Sequence changes in a nanobody designed against a DUF6894 domain-containing protein

Target, a DUF6894 domain-containing protein from an Alphaproteobacteria bacterium: MARYFFNLRSPDKFIPDTEGQEFANLVAAKEDGLIAVREILSELVKSGGVIDTSALEITDASGTVRATIPLRQALRFSAE

Starting nanobody (VHH): EVQLVESGGGLVQAGGSLRLSCVASGITLSYAGSAWYRQPPGNERDWVATIVFPKTLYADSVKGRFTVSRDNAKNTLYLQMNSLEPEDTATYYCWDIKNRIWGQGTLVTVSS

Predicted complex (target, then binder):
């Protein structure tokens, strides 16, 4: 078990997670992080918002970034 | 047993405030997201607010008046409703996005 924090880093804004949550491991945190990013993307699509270079940063209790999930990376496109 | 239980609903005059709570048991509210919906009498459930750490999202009709939050230690989702209007009358439900579980609902009635 380890505590991880989900922060949103945007080009002009940083939204910190000050509470964090316990996860079994980093893999479990990344799984929830991907679902969270997909929820943010869903709202941007519905509102006509811009999908910019924002990313979800997953940090540990020391503040070290352990994973980064760019919003764009959660989009899937056909190769055609 | 896995369940979400809403509370804090009631009768309030227009312009008033209420704070709804949703306590999860049998699961932990996920960081993947939790939401509030409402069902006005005789209508479909409408989205109200979502908290997807670290971001909060709101329907246009409630922006500036409602605030969604959570307390991880209490495994509880909150909805602070201010400046209530008769149009806010509905049964309010919490929803856990990852586990796809609804609560039982709490009735909010706003009188003019």
């Amino acid at each position: 078990m380890a505590r991880y924090f989900f922060n949103l880093r945007s080009p002009d804004k940083f939204i910190p997670d000050t509470e964090g949550q316990e996860f079994a491991n980093l893999v479990a945190a990344k799984e929830d992080g991907l679902i969270a990013v997909r929820e943010i993307l869903s709202e941007l699509v519905k509102s006509g918002g811009v999908i910019d270079t924002s990313a979800l940063e997953i940090t540990d209790a020391s503040g070290t970034v352990r994973a980064t999930i760019p919003l764009r990376q959660a989009l899937r496109f056909s190769a055609e | 047993e896995v369940q979400l239980v809403e509370s804090g609903g009631g009768l309030v005059q227009a312009g008033g405030s209420l704070r709804l709570s949703c306590v999860a048991s049998g699961i932990t509210l996920s960081y993947a997201g939790s939401a509030w919906y409402r069902q006005p009498p005789g209508n479909e459930r409408d989205w109200v607010a979502t908290i997807v750490f670290p971001k909060t999202l709101y329907a246009d009709s409630v922006k500036g008046r409602f605030t969604v939050s959570r307390d991880n230690a209490k495994n509880t989702l909150y909805l602070q409703m201010n400046s209530l209007e008769p149009e806010d009358t509905a049964t309010y439900y919490c929803w856990d996005i990852k586990n796809r579980i609804w609560g039982q609902g709490t009735l909010v009635t706003v009188s003019s």

Numbering runs sequentially along each chain, not by an antibody scheme. All structures and outcomes here are computed predictions, and none has been measured.

The target site combines helical residues (Asp32, Gly33, Ile35, Ala36, Glu39, Ile40, Glu43), strand residues (Phe6, Leu8, Ile15, Gln21, Phe23, Leu56) and loop residues (Pro16, Asp17, Glu19, Gly20). It is largely hydrophobic and acidic. Each variant is made from and compared with the template, the best design so far, which is initially the starting nanobody.

P54G replaces a CDR2 proline that rests against target Leu8 and Ile15. Versus the template, this variant is predicted to be much the weaker binder. It cannot be placed reliably on the target. Glycine may both remove nonpolar contact and loosen the loop.

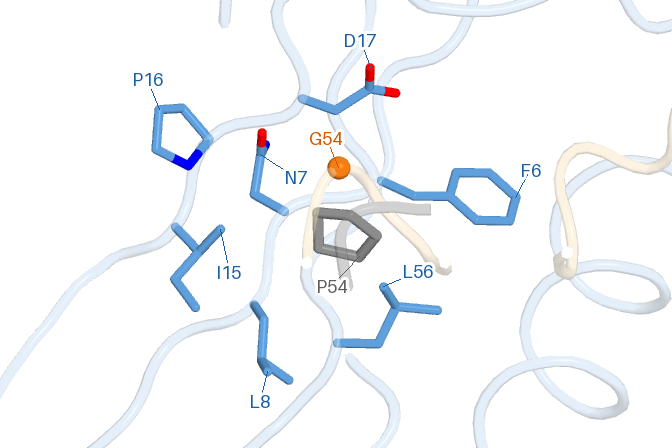
P54G near target Leu8 and Ile15, with the old side chain gray, the new one orange and target residues blue. Here and below, any dashes link polar atoms that lie close in one sampled model; the description keeps to bonds found in a majority of the models.

V52F enlarges a CDR2 valine lying against target Ala36, Glu39 and Ile40. Predicted binding trails that of the template. No dependable binding geometry emerges, but a rigid ring may fit poorly against this helix.

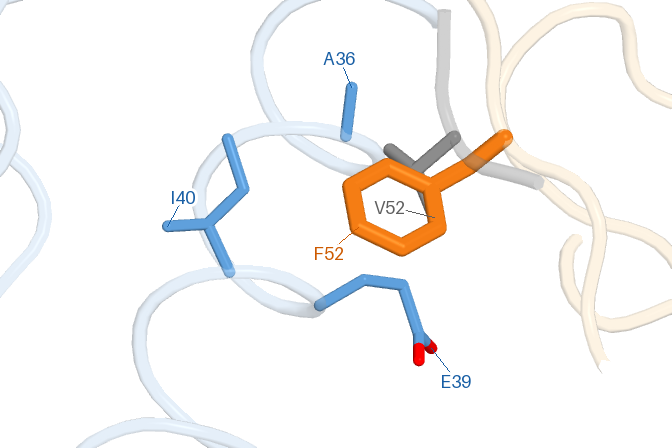
V52F beside target Ala36, Glu39 and Ile40.

Y31S changes a CDR1 tyrosine that contacts target Phe6, Asp17, Gly20, Gln21 and Phe23, and hydrogen-bonds to Asp17 and the Gly20 backbone. With Y31S, the nanobody is expected to bind less tightly. Its placement is uncertain, and serine is probably too short to reach these partners.

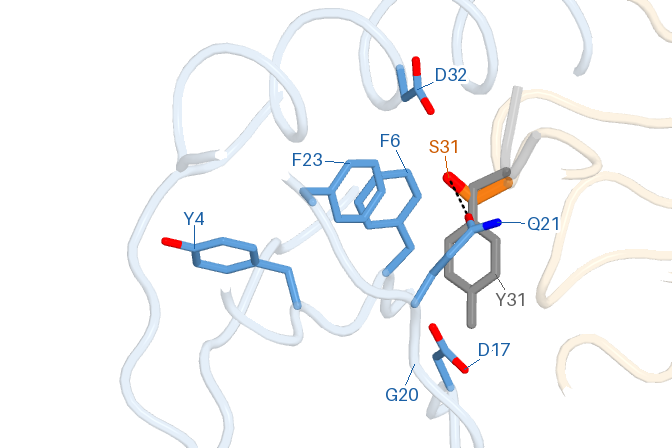
Y31S among target Phe6, Asp17, Gly20 and Phe23.

Y31F removes only that tyrosine's hydroxyl, the likely partner of target Asp17 and Gly20. Against the template, the change is predicted to leave a poorer binder. The new contacts are unresolved, but the result suggests that the ring alone is insufficient.

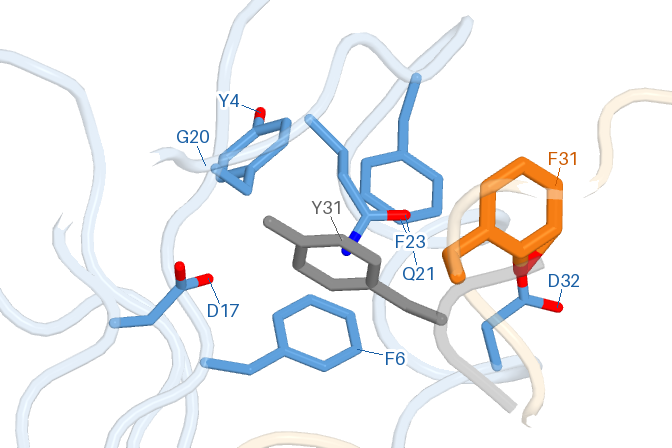
Y31F among target Phe6, Asp17, Gly20 and Phe23.

L29V shortens a CDR1 leucine whose backbone hydrogen-bonds to target Gln21. Computed affinity is roughly maintained, and the template is kept. Valine makes the same bond, consistent with a contact that depends little on the side chain.

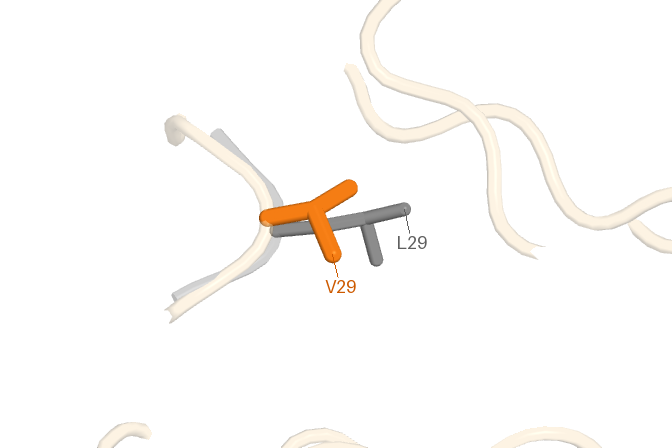
L29V, with no target residue close enough to be drawn.

S30D puts a carboxylate on a CDR1 position where serine only grazes target Gln21 and Asp32. Versus the template, this variant is modelled as the weaker binder. Its position on the target is unclear, though repulsion from target Asp32 is a plausible cause.

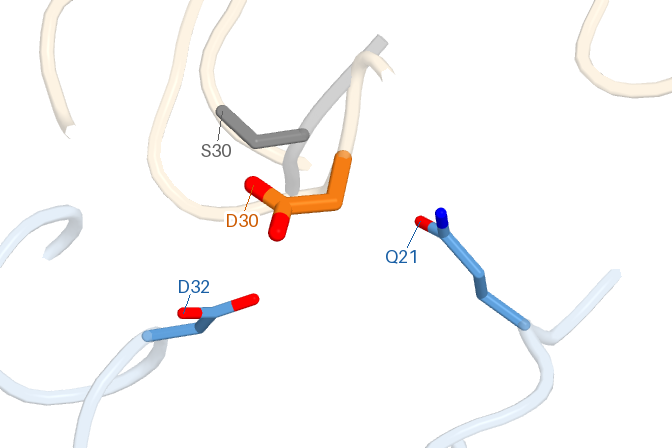
S30D near target Gln21 and Asp32.

A32I enlarges a CDR1 alanine that sits against target Ile35. Predicted binding falls far behind that of the template. The complex is too uncertain to assign contacts, but there may be no room for a branched side chain so near the helix.

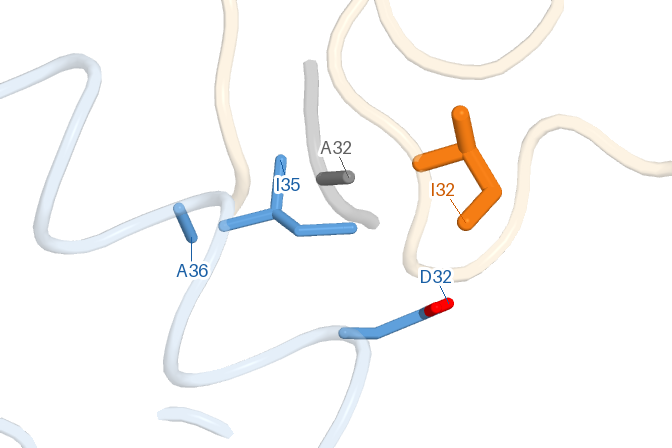
A32I beside target Asp32, Ile35 and Ala36.

S30E places glutamate where the binder's Ser30 lightly touches target Gln21 and Asp32. With it, the nanobody is expected to bind far less tightly. No reliable arrangement is found. As with aspartate, negative charge probably suits this acidic surface poorly.

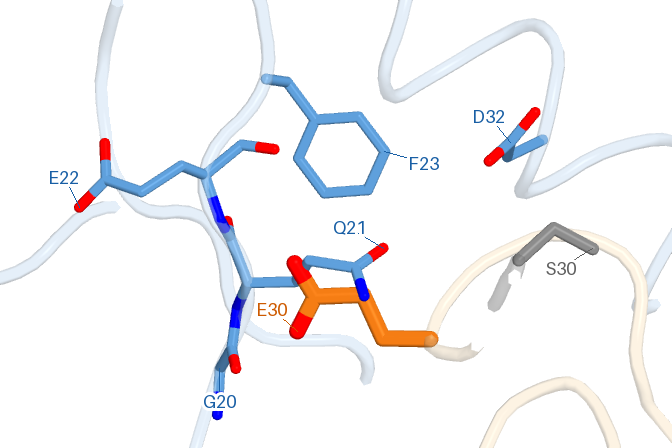
S30E near target Gln21, Glu22 and Asp32.

A32V substitutes valine for the alanine next to target Ile35. The predicted result is a poorer binder than the template. Contacts are again undefined, but a smaller penalty than for isoleucine fits the idea of crowding.

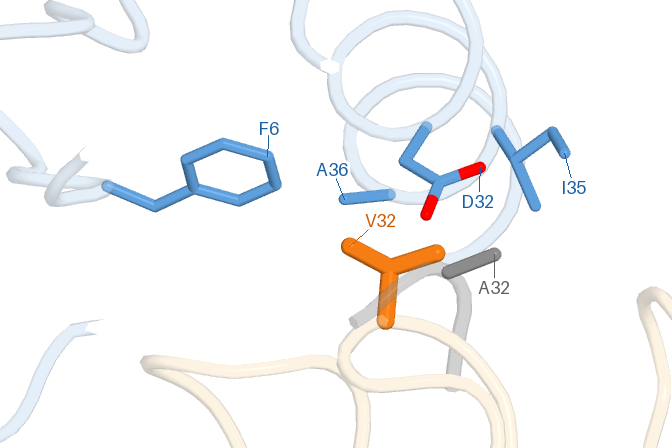
A32V beside target Asp32, Ile35 and Ala36.

Y31T and I97P together replace the tyrosine bonded to target Asp17 and Gly20 and a CDR3 isoleucine touching target Glu39. Computed affinity decreases sharply relative to the template. The variant has no trustworthy placement, and this pair alone cannot separate loss of the tyrosine from a possible distortion of CDR3.

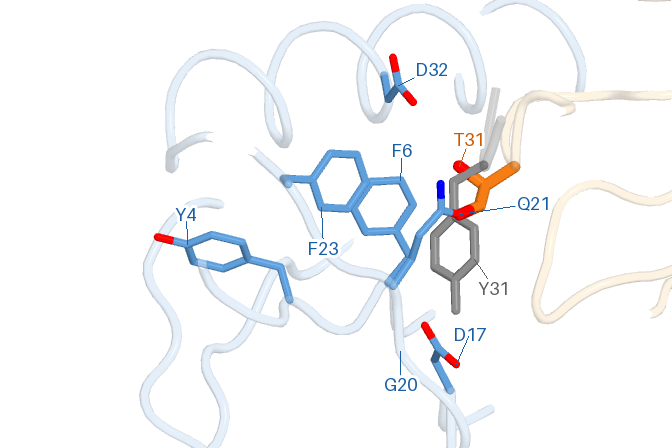
The Y31T change of the pair, among target Phe6, Asp17, Gly20 and Phe23.

S30P introduces proline where serine skims target Gln21 and Asp32. Versus the template, this variant is predicted to be about as good a binder, and it is not carried forward. Proline keeps the same marginal contacts. The binder's Tyr31 gains a backbone hydrogen bond to target Gln21, and its Asn72 trades a backbone hydrogen bond to target Glu19 for another bond to that residue. The serine hydroxyl thus seems dispensable.

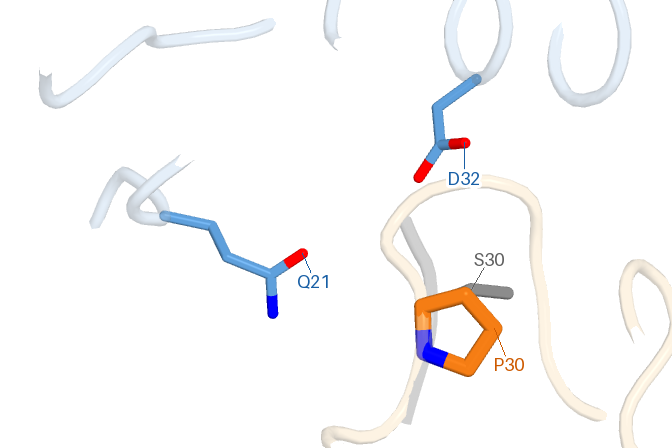
S30P near target Gln21 and Asp32.

Y31T alone replaces the tyrosine spanning target Phe6, Asp17, Gly20, Gln21 and Phe23. Modelled binding trails that of the template by a wide margin. No clear binding mode remains, presumably because threonine lacks the ring and its reach, though the contacts do not explain why it fares worse than serine. This change suffices for a large loss, so the effect of I97P remains unknown.

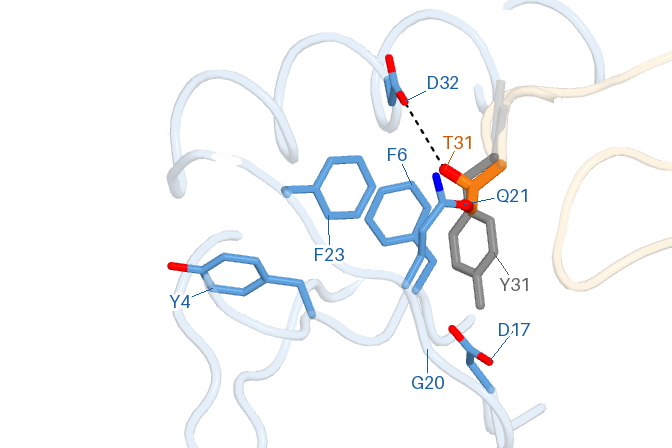
Y31T among target Phe6, Asp17, Gln21 and Phe23.

P54A and K55I alter adjacent CDR2 residues, the proline touching target Leu8 and Ile15 and a lysine touching target Leu8 and Ile40. With both, the nanobody is expected to bind more tightly, and this variant becomes the template. Ala54 only brushes target Ile15, Pro16 and Asp17, while Ile55 lies against target Leu8. The binder's Phe53 gains packing with target Phe6, Gly33 and Ala36. Its Leu29 loses the bond to target Gln21, and its Asp71 is no longer close to the like-charged target Glu19. The gain may come from a loop adjustment that seats Phe53, but neither change can be credited alone.

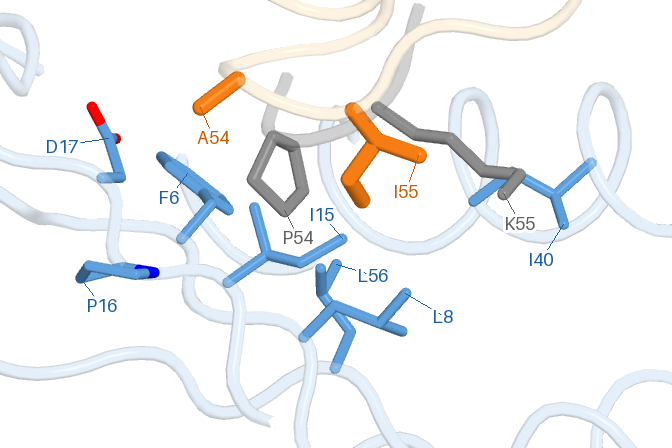
P54A and K55I near target Leu8, Ile15 and Ile40.

F53L replaces that phenylalanine, which in the new template contacts target Phe6, Gly33, Ala36 and Leu56. The change is predicted to leave a poorer binder. Leucine keeps target Phe6 and Ala36 but misses Gly33 and Leu56. The binder's Ala32 also loses contact with target Asp32, while its Leu29 regains the bond to target Gln21. The larger ring probably fills the space between helix and strands better.

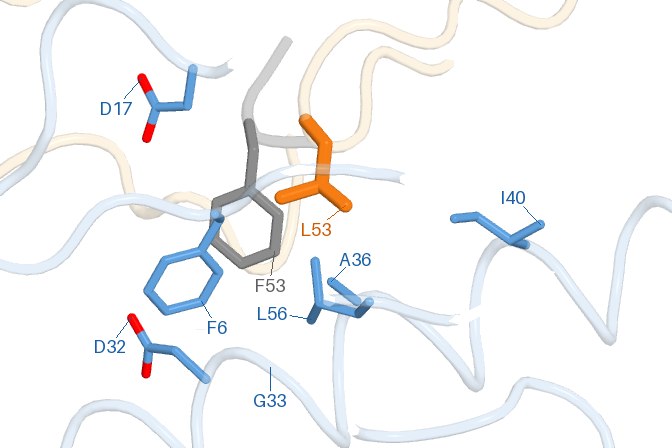
F53L among target Phe6, Gly33, Ala36 and Leu56.

V52M lengthens the CDR2 valine, which now touches target Ala36 and Ile40. Computed affinity increases greatly, and the variant becomes the template. Methionine keeps both contacts and adds target Glu39, although the binder's Phe53 and Leu57 lose contact with target Gly33 and Glu43, respectively. A flexible, unbranched chain may follow the helix surface in a way that phenylalanine, tried on the earlier template, cannot.

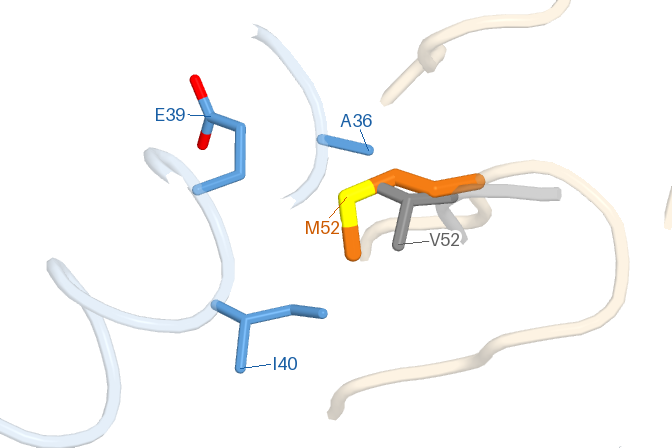
V52M beside target Ala36, Glu39 and Ile40.

A32G removes the CDR1 methyl group now resting on target Asp32 and Ile35. Versus the template, this variant is predicted to be the stronger binder, and it is carried forward. The binder's Gly32 and Tyr31 both gain backbone hydrogen bonds to target Asp32. Tyr31 also picks up contact with target Phe23, and binder Phe53 with target Asp17. Glycine probably lets the backbone approach the helix, in keeping with the penalties for valine and isoleucine.

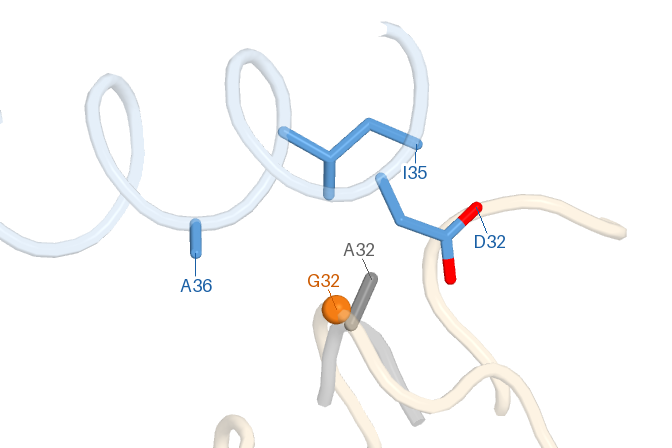
A32G beside target Asp32, Ile35 and Ala36.

Y31L and L57Y replace the tyrosine now hydrogen-bonded to target Asp17, Gly20 and Asp32, and a CDR2 leucine touching target Ile40. Predicted binding falls far short of that of the template. Leu31 retains target Phe6, Gln21 and Phe23 and the backbone bond to Asp32, but loses Asp17 and Gly20. Tyr57 lies against target Glu43. The binder's Thr28 and Leu29 gain contacts with target Gln21, and its Ser30 gains a hydrogen bond to target Asp32 as its Gly32 loses one. Losing the tyrosine's hydrogen bonds is a likely cause, given the other changes at that position, but L57Y may contribute.

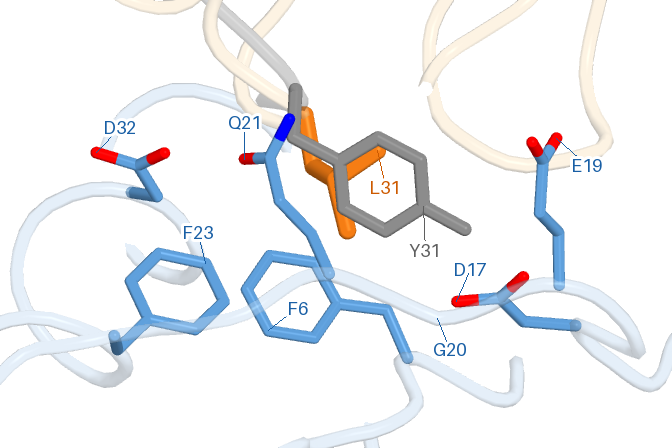
Y31L among target Phe6, Asp17, Gly20 and Phe23.

The best design carries A32G, V52M, P54A and K55I. It is predicted to bind far better than the starting nanobody, and its interface is modelled with confidence.

Final nanobody: EVQLVESGGGLVQAGGSLRLSCVASGITLSYGGSAWYRQPPGNERDWVATIMFAITLYADSVKGRFTVSRDNAKNTLYLQMNSLEPEDTATYYCWDIKNRIWGQGTLVTVSS

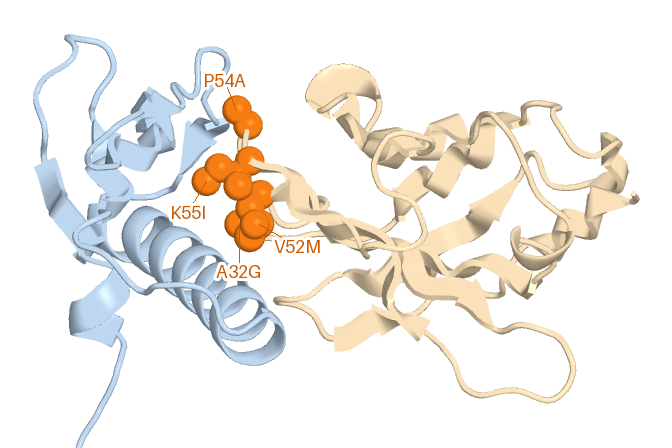
The final complex, with the target pale blue, the binder pale orange and the side chains that differ from the start as orange spheres.

The predictions favor an interface built on the binder's Tyr31 and Phe53. Position 31 appears to need both a ring, for target Phe6 and Phe23, and a hydroxyl, for target Asp17 and Gly20. Position 53 does better with phenylalanine, which reaches target Leu56, than with leucine. Around these, the predictions favor flexible methionine at 52 against the helix, glycine at 32 for backbone bonding to target Asp32, and Ala54 with Ile55 as a pair. The binder's Lys98 forms a salt bridge with target Asp32, and its Trp47, Leu57, Asn72 and Ile97 add further contacts, though none of these is tested alone. Binder positions 29 and 30 tolerate valine and proline, respectively, in the starting design. The changes to avoid are replacement of Tyr31, acidic residues at 30, branched side chains at 32, phenylalanine at 52 and glycine at 54.